Designing an antibody Fv against a UPF0033 domain-containing protein

The binder covers a surface made mostly of beta strands, with a helix alongside, on a UPF0033 domain-containing protein from Candidatus Marsarchaeota. Hydrophobic side chains lie there among glutamates and lysines. All structures and outcomes here come from computational prediction of the interface, not from measurement.

Target sequence: MDFGYQLKLERILDVTGKFCPEPVLRVMQAMESLKKGDLLVVLADDPAAERDLVEWAKRKNYKVVSLEKTGRTIKVVIEKAQ

Starting heavy and light variable domains: VH: QVQLQESGAELVRPGASVKLSCKASGYISTFYSNNWVKQRPGQGLEWIGNIDLIIGGTNYNQKFKDKATLTVDKSSNTAYIQLSSPTSEDSAVYYCTRQELGLIYWGQGTTLTVSA VL: DIQLTQSPALMSASPGEKVTMTCSASSSVYYIYWYQQKPRSSPKPWIYLDSNLASGVPARFSGSGSGTSYSLTISSMEAEDAATYYCQQLYYTPYTFGGGTKLELK

The predicted pose of the binder on its target:
């Protein structure tokens, strides 16, 4: 059965070029349309976005599945874990 | 479920360029990167570099920047590493790895021997 | 570059002993991945995202840590646990590995 396929939706959100607080606000909005277990891939390049996204995800009890940095761009994968 | 199949062992003469391959099968996400790792006999693991298929671009460990060239053929889901001007120092096992959404998959490794 | 220092480089443990090995980063990373490698085999994912066990890894293994200090623990050594363990950071390129901890059965 496509167990993981039916329980997880992958979505990319590109907020590069946006500055605090917009990256977190856009992520909050995107998360409202996702279900428990869904993944959001966030691309950002505001220096503050890394800390802001990680702290926000922790406060919401979401799971940061990966966090990678390439040049100025960060890629954060967040699971809506509750 | 992702499987990585690396090309077979290679024996090459010094200076003869060599290209190793790594074919992916199974679930393939658009949110992935392909990495290469070197291990000499009895030694640790060295990250050579990767190609990030989301952000785009190739990242090299500075140690390997003039030695290795990484490419990907998206149509065949195959990653490549080309080693220029091989020497005995390049004799090693070369692993490909694939990172998808926090999970990491490893190939079986390709042994490269550069003859003296 | 982020340097990862694994300690000890070599250790021995008798069956039943608790084993702890460490991975120290030269600057903060968010997560550490751990791999087990036995001779003539590829490294195997062992612990991902600090504390999550990869499929098939016995429950006696655990991972912990944050910031610059991470550890892998075996609550009760078994003969099959003799291997070399590597840590890796995937926060910032180059995605460096630690030098490894070789765990031998005493």

Numbering is sequential along each chain. Binder residues are marked heavy or light, and each mutant is compared with the parent, the best design so far.

Do heavy N59L in CDR-H2 and heavy Q99N in CDR-H3 leave predicted binding unchanged?

Result: No, it goes down. In the parent, heavy N59 grazes target T70 and heavy Q99 hydrogen-bonds to target E68. The mutant cannot be placed reliably on the target. The shorter asparagine may fall short of E68, but either substitution could be responsible.

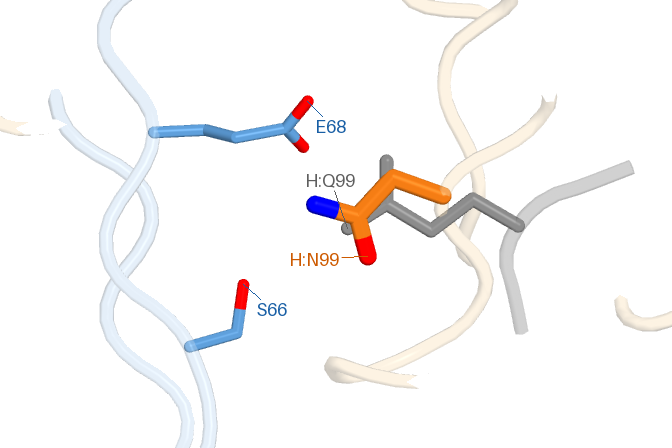
Heavy Q99N near target S66 and E68, with the old side chain gray, the new one orange and target residues blue. Here and below, any dashes link polar atoms that lie close in one sampled model; some don't hold up in repeat predictions, and the text doesn't count them.

Does heavy G102S in CDR-H3 gain or lose predicted affinity?

Result: It loses affinity. The glycine lightly touches target V65 and S66, and with serine the binding arrangement becomes uncertain. This parent's loop may need glycine's small size or flexibility.

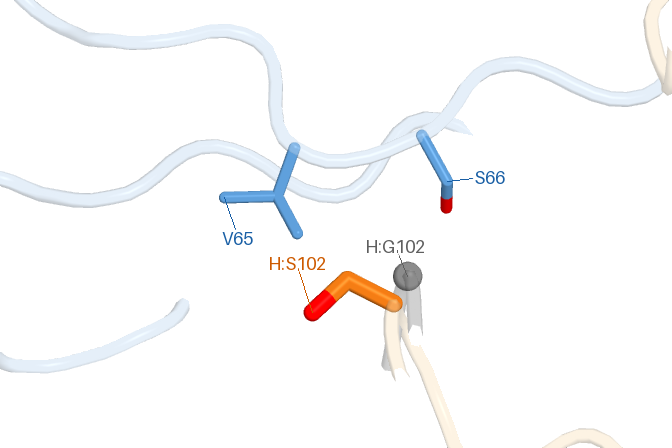
Heavy G102S near target V65 and S66.

Is heavy G102S together with light Y31I in CDR-L1 predicted to outperform the parent?

Result: No, it underperforms. Light Y31 rests against target V64 and hydrogen-bonds to its backbone. Isoleucine has neither ring nor hydroxyl, and no dependable complex emerges. Since G102S alone is already unfavorable, the isoleucine's own effect is unclear.

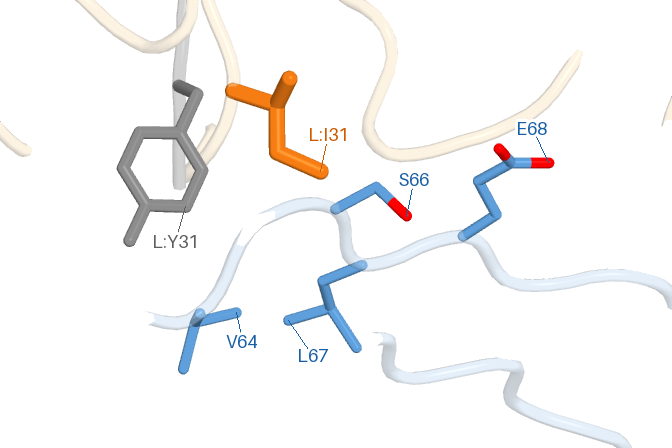
Light Y31I, laid onto the parent's pose, near target V64, S66, L67 and E68.

Is predicted binding the same with heavy F31Y in CDR-H1 and light Y33L in CDR-L1?

Result: No, it falls. Heavy F31 lies against target E10, I12 and V41, while light Y33 has no consistent target contact. The mutant's placement is uncertain. A hydroxyl may suit that largely hydrophobic patch poorly, or the light tyrosine may support neighboring loops.

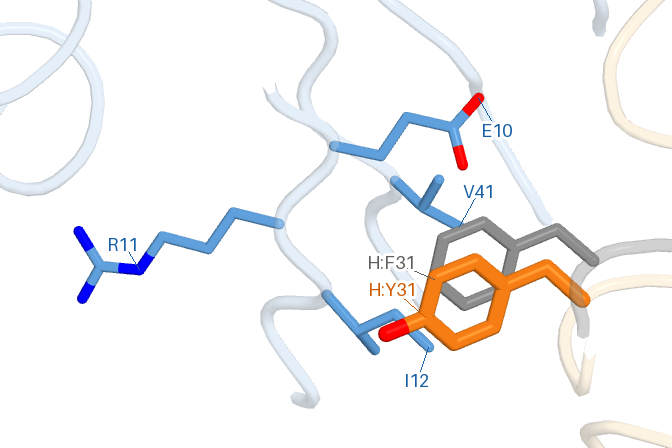
Heavy F31Y near target E10, R11, I12 and V41.

Does light Y92S in CDR-L3 raise or lower predicted affinity?

Result: It lowers it. The tyrosine leans on target K69, and the serine mutant has no reliable fit. An aromatic ring can cover a lysine's long carbon chain, which serine is probably too small to do.

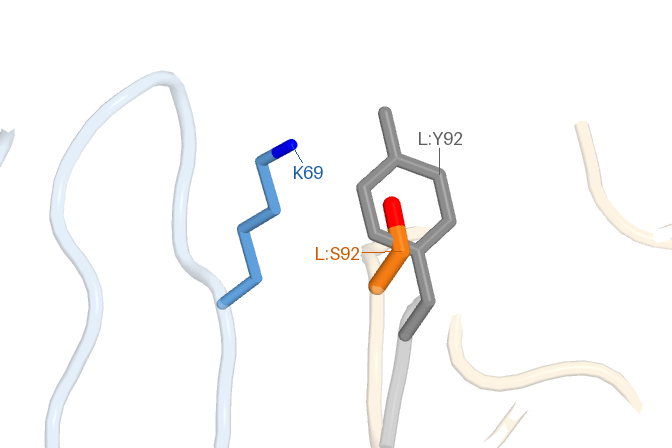
Light Y92S near target K69.

Should we expect light T93F, also in CDR-L3, to bind better than the parent?

Result: No, it is predicted to bind worse. The threonine only brushes target K69, and with phenylalanine the model settles on no clear arrangement. The ring may be too bulky here.

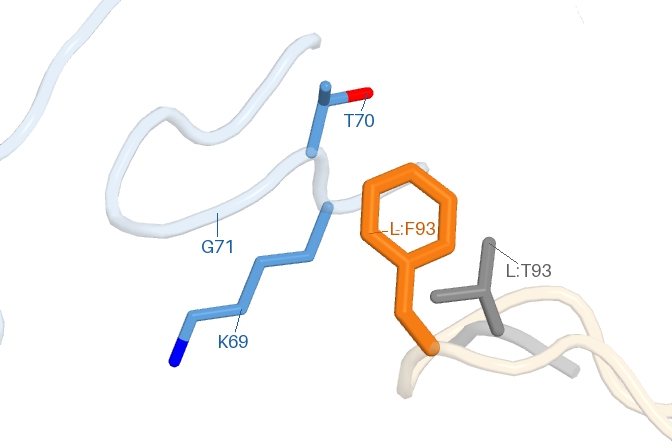
Light T93F near target K69, T70 and G71.

Does light Y31F leave predicted binding unchanged?

Result: No, it goes up, and this mutant becomes the parent. The hydrogen bond to the target V64 backbone disappears, but the ring keeps its contact with V64 and adds S66. Elsewhere, heavy L101 loses touch with target V77. A buried hydroxyl must repay the cost of shedding water, and this one perhaps contributes less than closer ring packing.

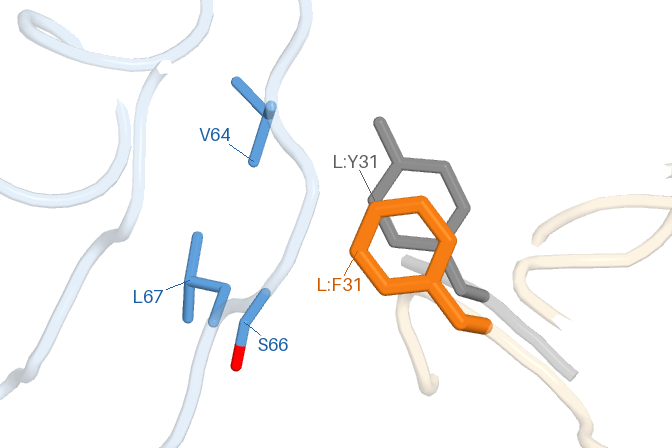
Light Y31F near target V64, S66 and L67.

Does heavy I55R in CDR-H2, with the reversion light F31Y, gain or lose predicted affinity?

Result: It loses a great deal. Heavy I55 skims target L43 and K75, and light F31 covers target V64 and S66. The mutant cannot be positioned with confidence. The reversion undoes a favorable change, and arginine may also be repelled by K75, though their shares cannot be separated.

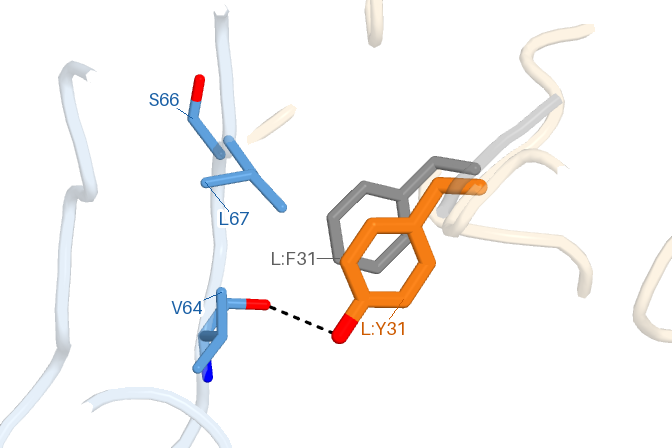
Light F31Y near target V64, S66 and L67.

Are light Y30S in CDR-L1 and light L90I in CDR-L3 predicted to outperform the parent?

Result: No, the mutant falls far behind. Light Y30 hydrogen-bonds to target E50 in the helix and lies against both it and L67, while light L90 grazes target L67 and E68. No trustworthy complex remains. Losing the large ring is a plausible cause, but isoleucine's branching could also disturb its loop.

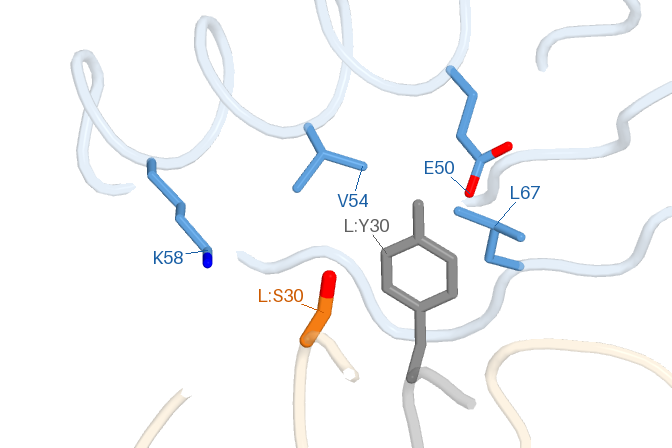
Light Y30S near target E50, V54, K58 and L67.

Does predicted binding hold steady with heavy Y27L in CDR-H1 and heavy G102E?

Result: No, it drops. Neither residue at heavy 27 contacts the target consistently, although the tyrosine hydrogen-bonds to target E10 in the starting design. Heavy E102 presses on target V65 more than glycine does. Heavy L101 regains target V77 but loses L39, and heavy S29 and F31 both let go of target E10. That weakened hold may explain the decline.

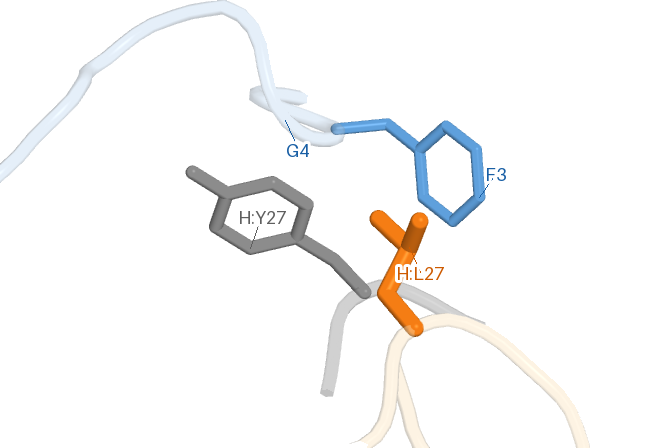
Heavy Y27L near target F3 and G4.

Do heavy L101H and L103R, both in CDR-H3, gain or lose predicted affinity?

Result: They gain affinity, and both carry forward. Histidine keeps leucine's contacts with target E10 and L39 and adds a hydrogen bond to E10. A polar ring seems suited to a spot where an acid adjoins a hydrophobic residue. Neither residue at heavy 103 steadily touches the target, but an indirect contribution from arginine remains possible.

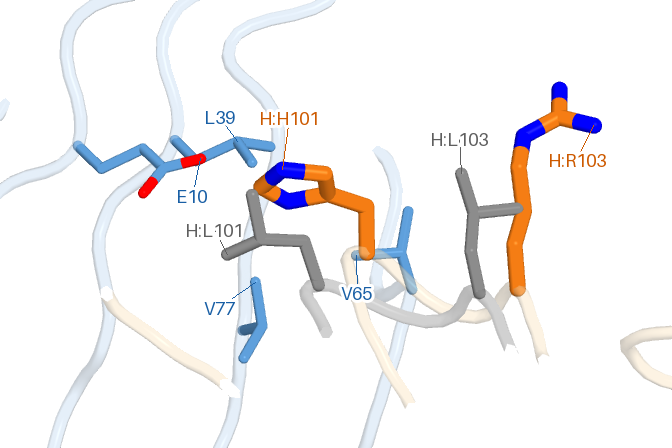
Heavy L101H and L103R near target E10, L39, V65 and V77.

Is a mutant with heavy I55W and H101N predicted to beat this parent?

Result: No, it does far worse. Tryptophan keeps isoleucine's contact with target K75 and adds T73. Asparagine retains the hydrogen bond to target E10 and the contact with L39, but no longer packs against E10. These modest changes do not readily explain so large a fall.

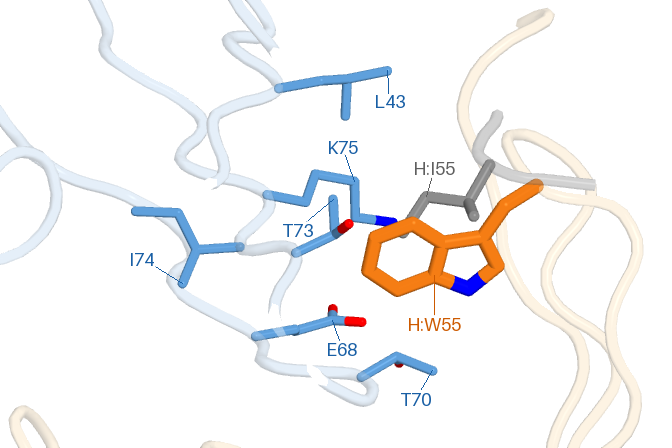
Heavy I55W near target L43, E68, T70, T73, I74 and K75.

Do heavy Q99K and light L90F leave predicted binding unchanged?

Result: No, it rises, and the parent takes on both. Glutamine's hydrogen bond to target E68 becomes a lysine salt bridge, joined by a hydrogen bond to target S66. Light F90, like leucine, only grazes target L67 and E68. Heavy F31 loses target V41, and heavy I54 loses target L43. The charge pairing is the likeliest benefit, especially with acidic heavy D52 close to E68, though lysine is not tested alone.

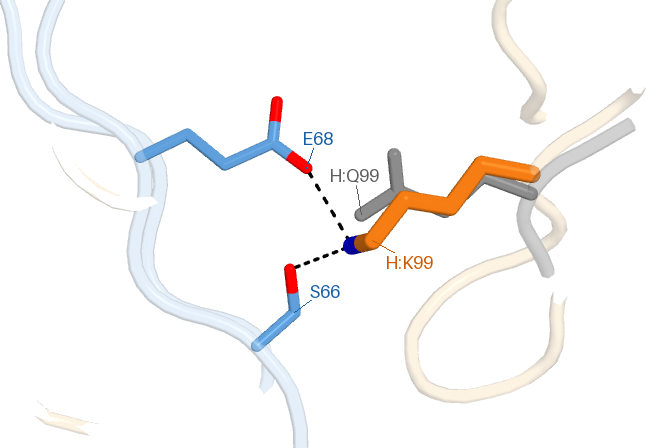
Heavy Q99K near target S66 and E68.

Do heavy I54V in CDR-H2 and light Y95F in CDR-L3 strengthen or weaken predicted binding?

Result: They strengthen it, and both are kept. The smaller valine stays against target K75 and trades V41 for L43. Light F95 rests on target E68, where tyrosine makes a hydrogen bond. Heavy I55 gains target T73, light Y91 and the backbone of light T93 gain hydrogen bonds to target K69, and light Y30 releases target E50. The pair may let the binder settle closer around K69.

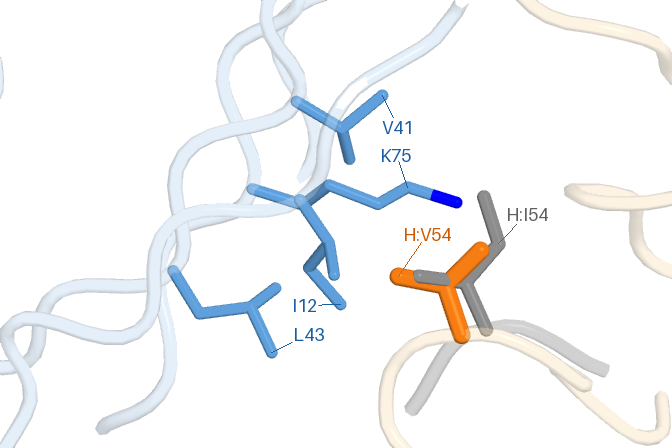
Heavy I54V near target I12, V41, L43 and K75.

On this parent, is heavy G102S predicted to come out ahead?

Result: No, performance is on par, and glycine stays. Serine swaps glycine's backbone hydrogen bond with target V65 for packing against it, while light Y30 recovers its hydrogen bond and contact with target E50. These changes may offset each other. The same substitution is unfavorable in the starting design, so its effect depends on context.

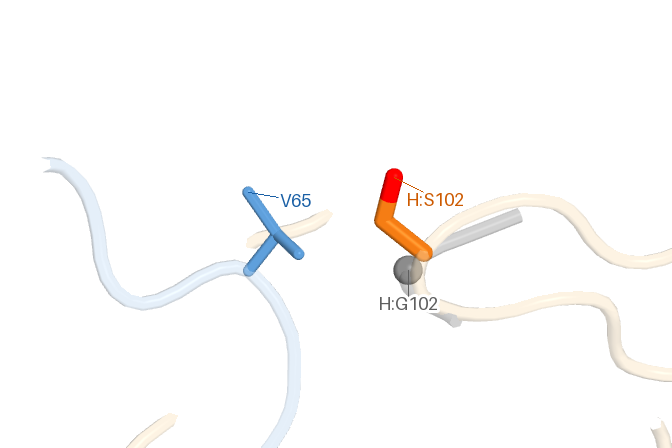
Heavy G102S near target V65.

The best design overall carries heavy I54V, Q99K, L101H and L103R with light Y31F, L90F and Y95F. It is predicted to bind far better than the start, with a confidently modelled interface.

Final sequences: VH: QVQLQESGAELVRPGASVKLSCKASGYISTFYSNNWVKQRPGQGLEWIGNIDLVIGGTNYNQKFKDKATLTVDKSSNTAYIQLSSPTSEDSAVYYCTRKEHGRIYWGQGTTLTVSA VL: DIQLTQSPALMSASPGEKVTMTCSASSSVYFIYWYQQKPRSSPKPWIYLDSNLASGVPARFSGSGSGTSYSLTISSMEAEDAATYYCQQFYYTPFTFGGGTKLELK

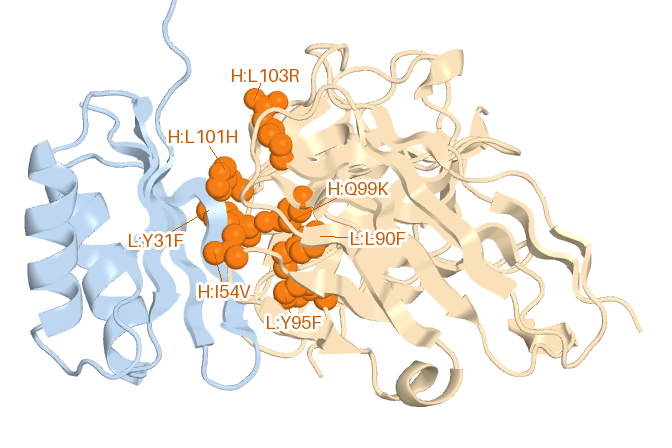
The final complex, with the target pale blue, the binder pale orange and side chains that differ from the start as orange spheres.

For this target, the predictions favor polar partners for the strand glutamates: lysine at heavy 99 for target E68, and histidine at heavy 101, alongside heavy S29, for target E10. Target K75 pairs with heavy D52 and suits compact hydrophobic residues at heavy 54 and 55.

Aromatic rings carry much of the rest: heavy F31 on target E10, light Y30 on target V54, V64 and L67, light F31 on target V64 and S66, light Y91 and Y92 around target K69, and light F95 on target E68. Heavy 102 is safest as glycine, whose backbone bonds to target V65.

The predictions argue against serine at light 92 and phenylalanine at light 93. Less certainly, because these changes come in pairs, they discourage shrinking light 30, shortening heavy 99 or 101, and placing arginine or tryptophan at heavy 55.